Interviewer: The target is a DUF7674 domain-containing protein from Actinomycetes: MIISRAPVGAPSWWPDLLRGNGILADRDGRELAAWTALAGPAAEFPLALRLAALARALAAHLSEVDVEHRRRLFEILERVFVTGSEYDAAAVATGFFEALLNAWDRGFPLRAVWSQLGPESRAYCLAWNELSGMDSPEWMYEGDVGR

The starting minibinder is: MSEREKVVLAHLQVALDMASSEEQKELIESAIEFYKENGLIEVPPENAKIIKEAIDDLKENGFERSADMIEALVKVV

Computed backbone of the complex, before any changes:
């Protein structure tokens, strides 16, 4: 059986994900505190929920997130797809990227960050659009984000 | 396993992670195994509320497209 219960603690790549992204780190800390208040100090914060909240924070604060730190964030998430555990990869896909696509449905300018997504990240977004009944615009297939 | 099945299972994993009780976790694990074998999810009436709550939790946490997909797969028997 491939299904697994949530691992204890944040993944090893979590501190690097937030490094240099002060506003995202602040939002993550508030989300963790809210989870702890709701679920108690012993309950682990589910990684997919934590990543979804982070994607919403990125979408809400894109202009305040430095381009180089944003690029590193997407590089780390791509590396998780390629070399991470099945649990972590699933959480990145269903948590972070689906939340980013939901933000896109509400007006987030996904095109502006598309070139920073790695190939596995882009493939998931395309597959999810197809499976969920959404059209993927041509720029998602070209790999080059118009300016 | 098809890409659709991988996606459905990934969202059921999220539901499992969100579950607060051992009873809820065990029910969701059973639904996952049923889905793997049958391509849909059948639950007895006494478990329908728990599955409905899991779907609603997904919607409330921003997984609206996936919650709709999973809801379409559930049959109360």
């Amino acid at each position: 059986m491939i299904i697994s219960r949530a691992p204890v603690g944040a993944p090893s790549w979590w501190p690097d994900l937030l490094r240099g992204n002060g506003i995202l780190a602040d939002r993550d800390g508030r989300e963790l505190a809210a989870w702890t208040a709701l679920a108690g100090p012993a309950a682990e914060f589910p990684l997919a929920l934590r990543l979804a909240a982070l994607a919403r924070a990125l979408a809400a604060h894109l202009s305040e997130v430095d381009v180089e730190h944003r690029r590193r964030l997407f590089e780390i998430l791509e590396r998780v797809f390629v070399t991470g555990s099945e649990y972590d990869a699933a959480a990145v896909a269903t948590g972070f990227f689906e939340a980013l696509l939901n933000a896109w449905d509400r007006g987030f300018p996904l095109r502006a960050v598309w070139s920073q997504l790695g190939p596995e990240s882009r493939a998931y977004c395309l597959a999810w659009n197809e499976l969920s009944g959404m059209d993927s615009p041509e720029w998602m297939y070209e790999g080059d984000v118009g300016r | 396993m098809s890409e659709r099945e991988k996606v459905v299972l990934a969202h059921l994993q999220v539901a499992l992670d969100m579950a607060s009780s051992e009873e809820q976790k065990e029910l969701i694990e059973s639904a996952i195994e049923f889905y793997k074998e049958n391509g849909l999810i059948e639950v007895p009436p006494e478990n329908a509320k728990i599955i409905k709550e899991a779907i609603d939790d997904l919607k409330e946490n921003g997984f609206e497209r996936s919650a709709d997909m999973i809801e379409a797969l559930v049959k109360v028997v």

Designer: Every structure and change in binding here is a computed prediction, not a laboratory measurement.

Interviewer: How does glutamate in place of the binder's Lys25 alter the interaction?

Designer: The predicted interaction is diminished. Lys25, in helix 2, rests against the target's Arg5. An acid might seem a natural partner for arginine, but this candidate has no reliable bound arrangement, so contacts cannot explain the loss. The starting design remains the template, the best design so far, on which each candidate is built.

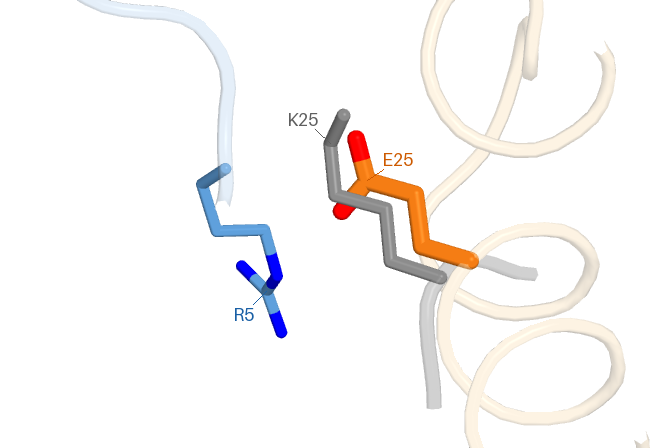
Glutamate in place of Lys25, overlaid on the earlier design's pose near the target's Arg5, with the old side chain gray, the new one orange and the target blue. Each close-up shows one of several predicted models, with close polar atoms joined by dashes; some don't hold up in repeat predictions, and the text doesn't count them.

Interviewer: Any binding penalty from isoleucine in place of that same Lys25?

Designer: Yes, a predicted penalty, and again the binder's placement is uncertain. Both an acidic and a branched hydrophobic replacement fall short, so lysine's length or charge may matter. It stays.

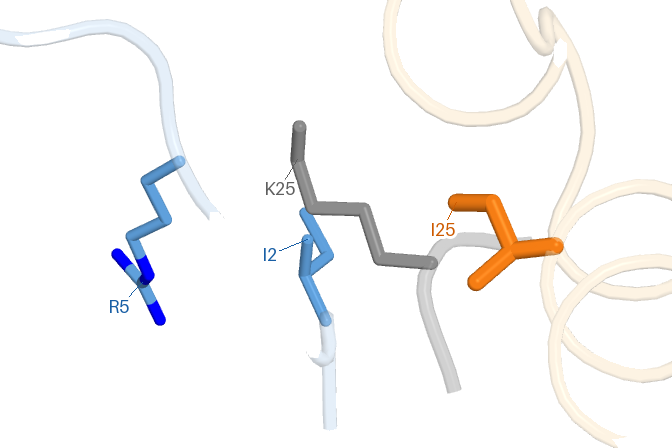
Isoleucine in place of Lys25, with the target's Ile2 and Arg5.

Interviewer: Could tyrosine in place of Glu3, with arginine in place of Glu29, give the binder a tighter hold?

Designer: No, the modelled hold stays similar. In helix 1, Tyr3 meets the target's Tyr124, where Glu3 has no lasting contact. In helix 2, Arg29 gives up the salt bridge to the target's Arg5. Gain and loss may cancel, though neither mutation is tested alone. Neither is kept.

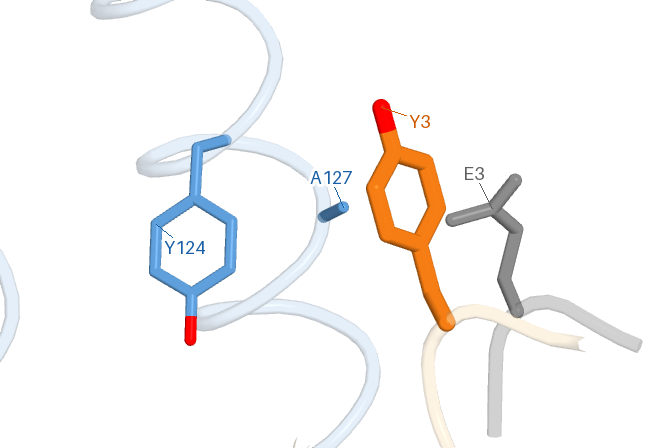
Tyrosine in place of Glu3, with the target's Tyr124 and Ala127.

Interviewer: What consequence do alanine in place of Val14 and leucine in place of Phe63 have for binding?

Designer: Predicted binding becomes weaker. In the template, Val14 of helix 1 touches the target's Ala48, while the loop residue Phe63 lies against the target's Leu49 and Gly95. Shrinking both plausibly removes hydrophobic packing, but the candidate cannot be placed reliably, and I can't divide the blame. Both are dropped.

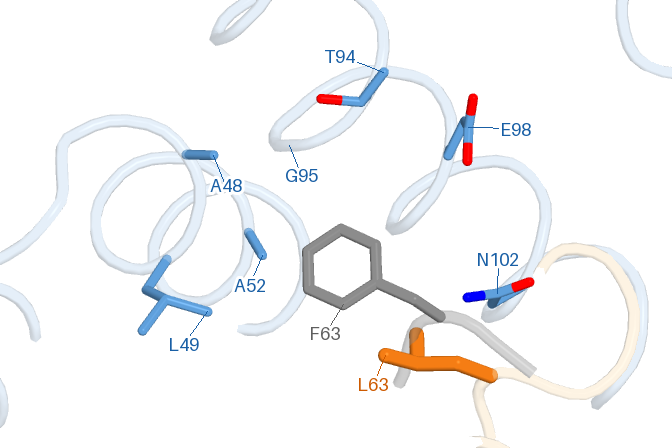
Leucine in place of Phe63, with target residues including Ala48, Leu49 and Gly95.

Interviewer: Give me a call on methionine in place of the binder's Gln13: keep, cut, or indifferent?

Designer: Cut; computed binding worsens. Gln13, in helix 1, sits against the target's Ile3 and Tyr87 and hydrogen-bonds to the backbone of its Ser4. Methionine has similar reach but lacks the polar amide. That may be the cost, although its own contacts are uncertain.

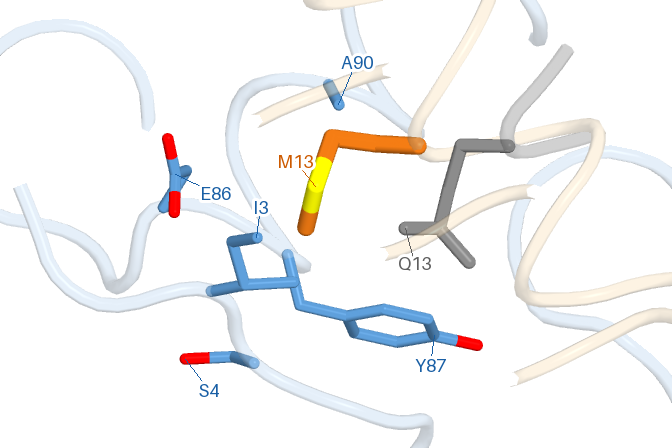
Methionine in place of Gln13, with target residues including Ile3, Ser4 and Tyr87.

Interviewer: Does tyrosine in place of Gln13, with aspartate in place of Ser66, weaken or strengthen binding?

Designer: It weakens predicted binding, so the template stands. Tyrosine swaps that amide for a bulky ring, and aspartate puts a charge in helix 4, where Ser66 touches the target's Trp128. Either could be unwelcome; without a dependable pose, I can't say which.

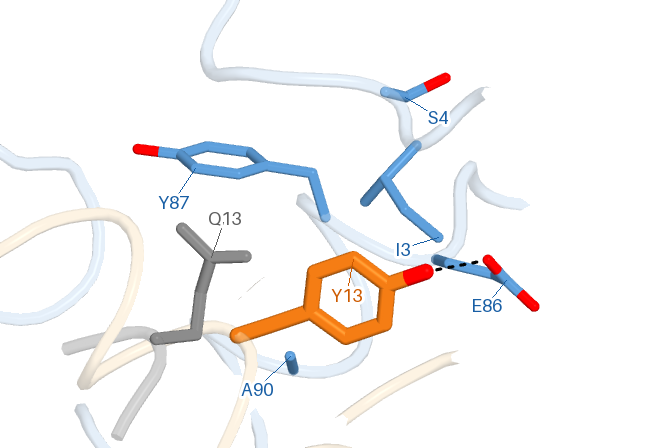
Tyrosine in place of Gln13, with target residues including Ile3, Ser4 and Tyr87.

Interviewer: How does arginine in place of the binder's Lys36 change the interaction?

Designer: It leaves the modelled interaction about the same. Lys36, in helix 2, only grazes the target's Met1, Ile2 and Ile3, and arginine still brushes Met1 and Ile3. Preserving the charge at such a marginal contact probably changes little. Lysine stays.

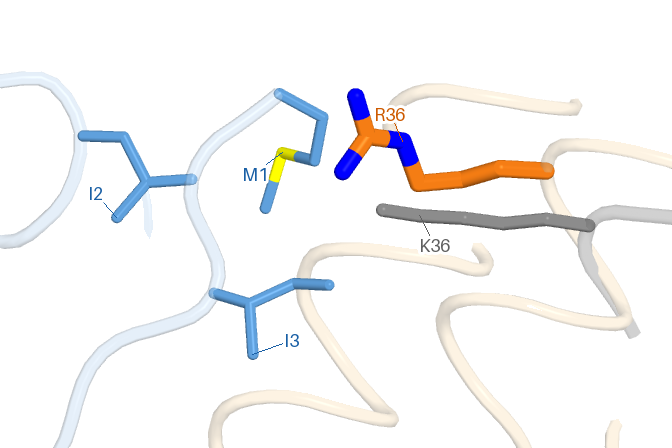
Arginine in place of Lys36, with the target's Met1, Ile2 and Ile3.

Interviewer: Any penalty from isoleucine in place of the binder's Val7?

Designer: None; it's a large predicted bonus. Val7, in helix 1, lies against the target's Trp128 and Leu131. Isoleucine keeps both and also reaches the target's Tyr124. Its extra carbon seems to fill out this hydrophobic patch while preserving valine's branched shape. This candidate becomes the template.

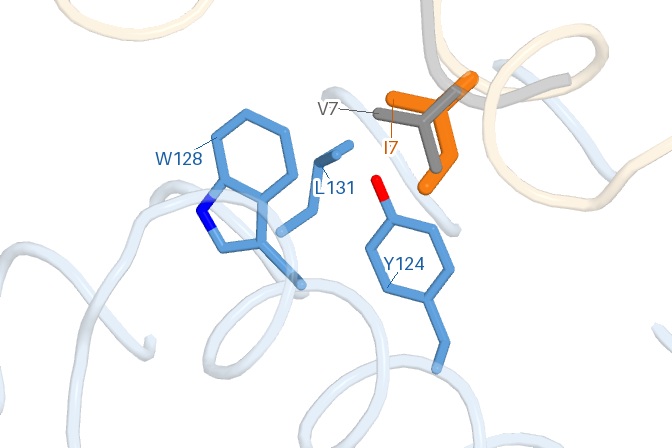
Isoleucine in place of Val7, with the target's Tyr124, Trp128 and Leu131.

Interviewer: Could threonine in place of Val14 tighten the binder's hold?

Designer: No, a looser hold is predicted. Threonine retains the contact with the target's Ala48 and adds a hydrogen bond to its Thr94. But a hydroxyl must shed water to enter an interface, and the new bond may not repay that cost. Valine stays.

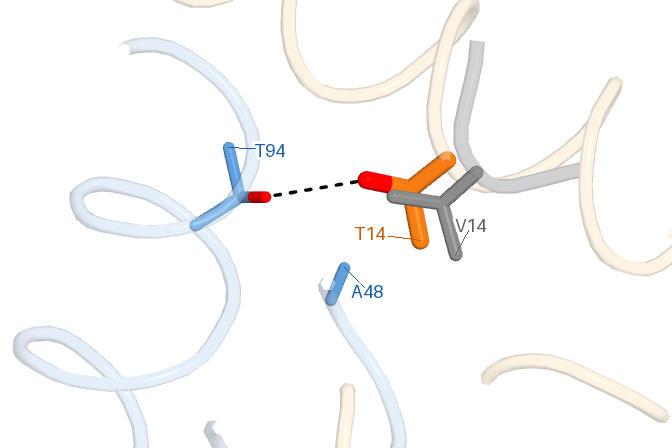
Threonine in place of Val14, with the target's Ala48 and Thr94.

Interviewer: What follows from arginine in place of the binder's Ile32?

Designer: Computed binding becomes much weaker. Ile32, in helix 2, makes a hydrophobic contact with the target's Ile3, whereas arginine finds no stable partner. The binder's Glu22, Lys25 and Glu29 also lose the target's Arg5, salt bridges included. Ile32 may therefore hold this helix against the target's N-terminal stretch, and it stays.

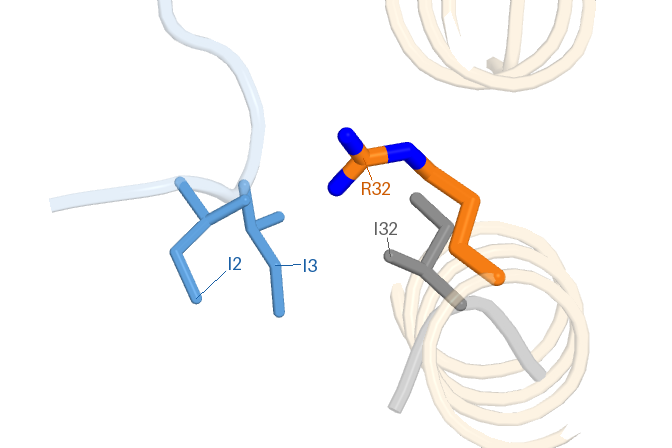
Arginine in place of Ile32, with the target's Ile2 and Ile3.

Interviewer: Your call on valine in place of Leu9, plus arginine in place of Asn61: keep, cut, or indifferent?

Designer: Indifferent; predicted binding is flat. Leu9, in helix 1, skims the target's Met1 and Ile3, while valine settles against that Met1. In helix 3, Arg61 keeps asparagine's contact with the target's Leu49 and adds its Trp35. The added contacts bring no evident benefit, so neither mutation goes forward.

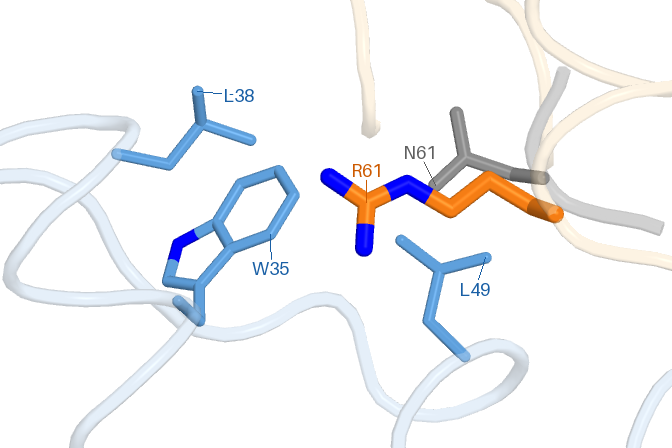
Arginine in place of Asn61, with the target's Trp35, Leu38 and Leu49.

Interviewer: Does tyrosine in place of Ala10, with glutamate in place of Pro44, weaken or strengthen binding?

Designer: It strengthens modelled binding. Ala10, in helix 1, hardly reaches the target's Ala90 and Thr94, but tyrosine spreads across the target's Met1, Ala89, Ala90, Ala93 and Tyr124. Those small alanines plausibly leave room for a ring. The binder's loop position 44 has no lasting target contact with either residue. That points toward tyrosine, but the mutations aren't separated, and both enter the template.

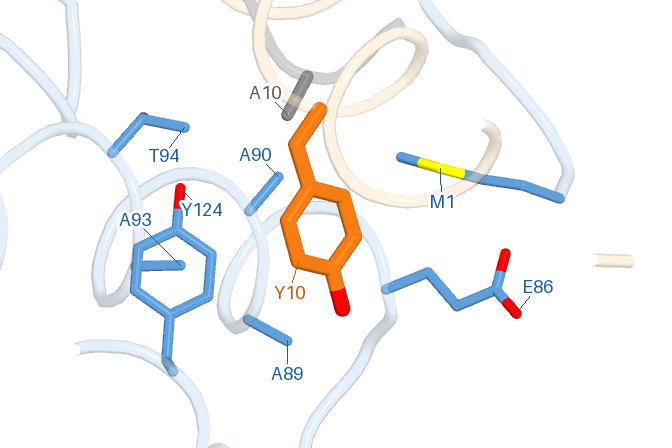
Tyrosine in place of Ala10, with target residues including Ala89, Ala90, Ala93 and Tyr124.

Interviewer: How is the interaction altered by leucine in place of both Met1 and Phe63 in the binder?

Designer: The computed interaction is diminished. The binder's first residue touches the target's Met1 either way. Phe63 now spans the target's Ala48 and Leu49, whereas leucine reaches only Leu49. Losing the broad ring is a plausible cause, though this mutation again has a companion. Neither is kept.

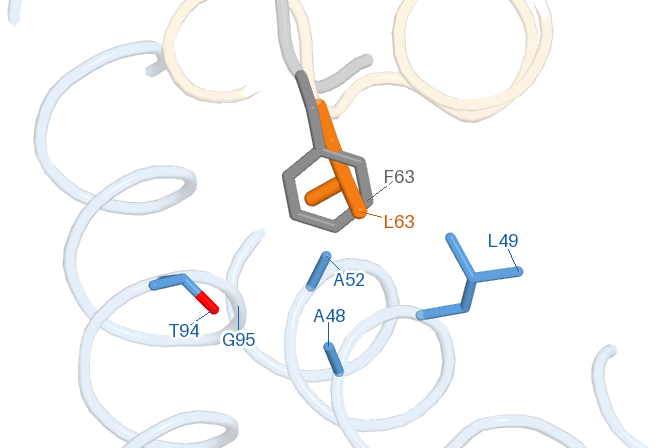
Leucine in place of Phe63, with target residues including Ala48, Leu49 and Thr94.

Interviewer: Any binding penalty from phenylalanine in place of the binder's Tyr10?

Designer: Yes, a large predicted penalty. Removing the hydroxyl leaves most contacts intact, with the ring losing the target's Ala89 and gaining its Thr94. That modest shift doesn't explain so big a drop. A polar tip may matter here, although no hydrogen bond from it is apparent. Tyrosine stays.

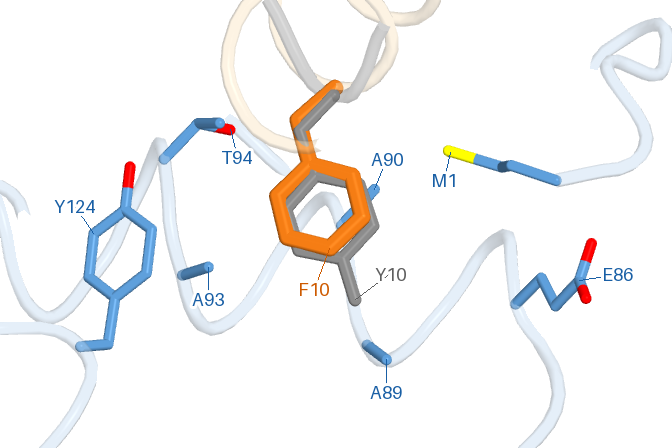
Phenylalanine in place of Tyr10, with target residues including Ala89, Ala90, Ala93 and Thr94.

Interviewer: Could alanine in place of His11 give the binder a tighter hold?

Designer: Yes, a tighter hold is expected. His11, in helix 1, contacts the target's Thr94, Glu98 and Trp128, hydrogen-bonding to Glu98. Alanine trades all that for a backbone hydrogen bond to the same Thr94. Elsewhere, the binder's Lys6 gains a salt bridge to the target's Glu120, while the binder's Asp17 loses its hydrogen bond to the target's Tyr87. The smaller side chain may let the helix seat better. This becomes the template.

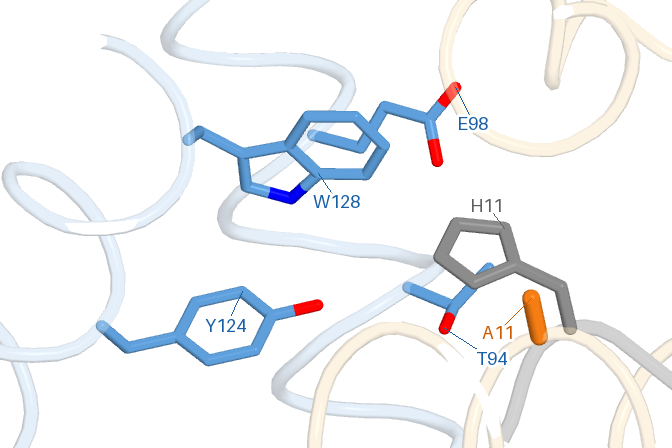
Alanine in place of His11, with the target's Thr94, Glu98, Tyr124 and Trp128.

Interviewer: What consequence does lysine in place of the binder's Tyr10 have?

Designer: Essentially none; predicted binding is about unchanged. Both residues lie against the target's Phe81, Ala89, Ala90 and Ala93 and make a backbone hydrogen bond to its Thr94. Like tyrosine, lysine has a nonpolar body and a polar end. That could explain why it is tolerated and phenylalanine isn't, although the templates differ. Tyrosine remains.

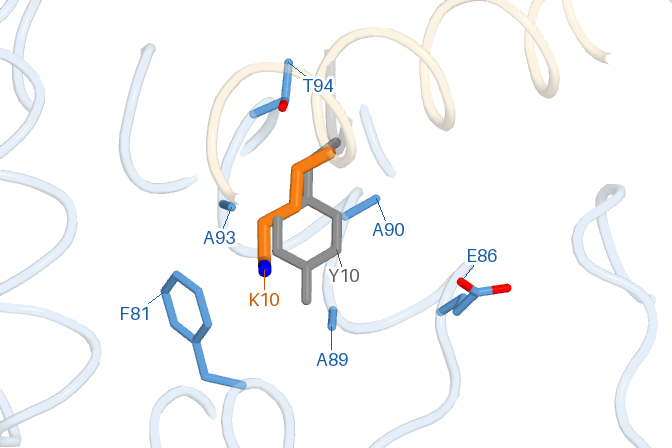
Lysine in place of Tyr10, with target residues including Phe81, Ala89, Ala90 and Ala93.

Interviewer: Keep, cut, or indifferent on arginine in place of the binder's Phe63?

Designer: Cut; modelled binding worsens sharply. In this template, Phe63 nestles against the target's Ala48, Leu49 and Thr94. Arginine instead hydrogen-bonds to the target's backbone at Ala48 and Thr94 and touches its Glu98. Those bonds probably cannot make up for losing hydrophobic packing and putting a charge in a largely nonpolar site.

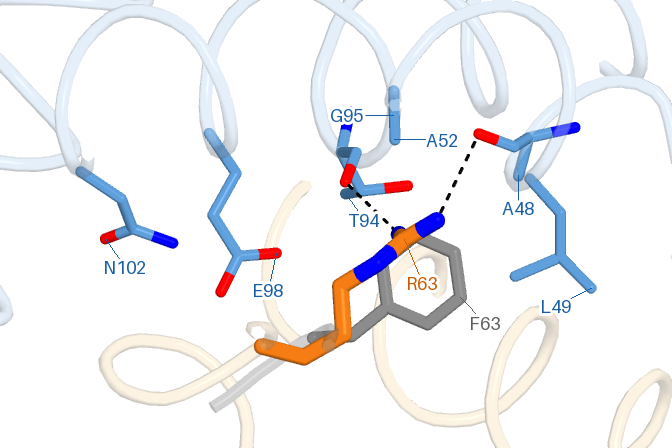
Arginine in place of Phe63, with target residues including Ala48, Leu49, Thr94 and Glu98.

Interviewer: Does tyrosine in place of that Phe63 weaken or strengthen binding?

Designer: It greatly weakens predicted binding. Tyrosine keeps the ring's contacts, adds the target's Glu98, and hydrogen-bonds to the target's backbone at Ala48 and Leu49. However, the binder's Tyr10 and Ala11 lose their backbone bonds to the target's Thr94, as does the binder's Glu64 to the target's Glu98. Accommodating the hydroxyl may shift the binder out of position. Phenylalanine stays.

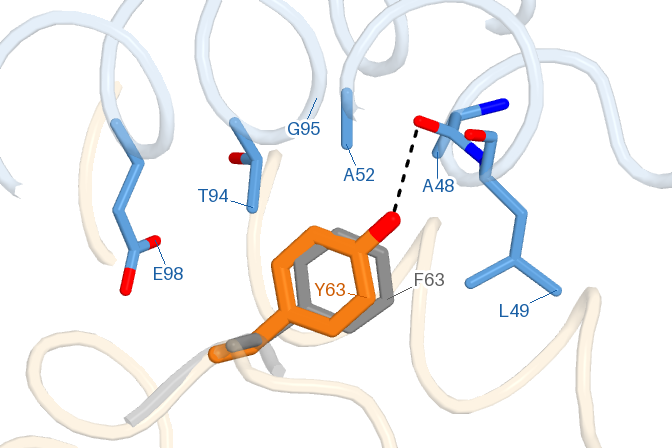
Tyrosine in place of Phe63, with target residues including Ala48, Leu49, Thr94 and Glu98.

Interviewer: How does asparagine in place of the binder's Asp17 alter the interaction?

Designer: The predicted interaction is enhanced, and the mutation is kept. Either residue leans from helix 1 onto the target's Tyr87, so that contact doesn't explain the gain. Among other shifts, the binder's Arg4, Tyr10 and Gln13 pick up the target's Leu131, Tyr124 and Glu86, respectively, while Tyr10 loses its backbone bond to the target's Thr94. Removing a negative charge near the target's acidic Glu86 might help.

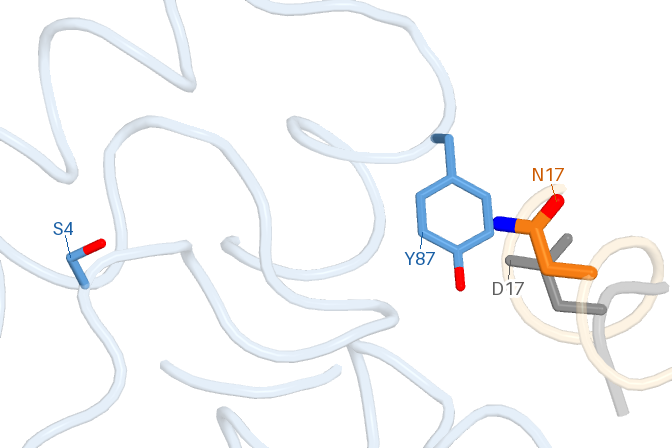
Asparagine in place of Asp17, with the target's Ser4 and Tyr87.

Interviewer: Which design comes out best overall?

Designer: That last candidate. It carries isoleucine in place of Val7, tyrosine in place of Ala10, alanine in place of His11, asparagine in place of Asp17 and glutamate in place of Pro44. Its predicted binding is far better than the starting design's, and its interface is modelled with confidence.

Its sequence is: MSEREKIVLYALQVALNMASSEEQKELIESAIEFYKENGLIEVEPENAKIIKEAIDDLKENGFERSADMIEALVKVV

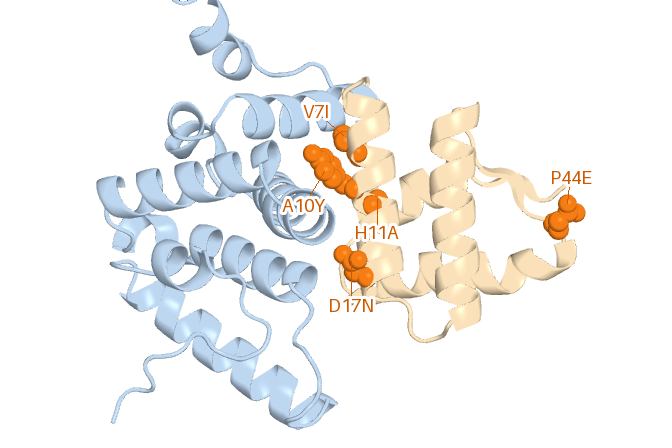
The whole final complex, with the target pale blue, the binder pale orange and the side chains that differ from the start as orange spheres.

Interviewer: So what does this target want from a binder?

Designer: The predictions favor close, mostly nonpolar packing along the binder's helix 1. Isoleucine suits position 7, against the target's Tyr124, Trp128 and Leu131. Position 10 seems to need a long side chain with a polar tip, tyrosine or lysine, across the target's alanine patch. Small alanine is favored at 11, nonpolar valine at 14, and neutral amides at 13 and 17.

Beyond that helix, they favor keeping the binder's Phe63 against the target's Ala48, Leu49 and Thr94. Helix 4 adds polar contacts in the final model, largely untested by mutation: the binder's Glu64, Arg65 and Ser66 hydrogen-bond to the target's Glu98, and Arg65 forms a salt bridge with the target's Asp105.

On the binder, the predictions argue against arginine or tyrosine at 63, threonine at 14 and phenylalanine at 10. On earlier templates, they also disfavor arginine at 32 and glutamate or isoleucine at 25. Above all, they discourage making the nonpolar side chains at 14 and 63 polar: each such candidate gains hydrogen bonding there, yet is predicted to bind less well.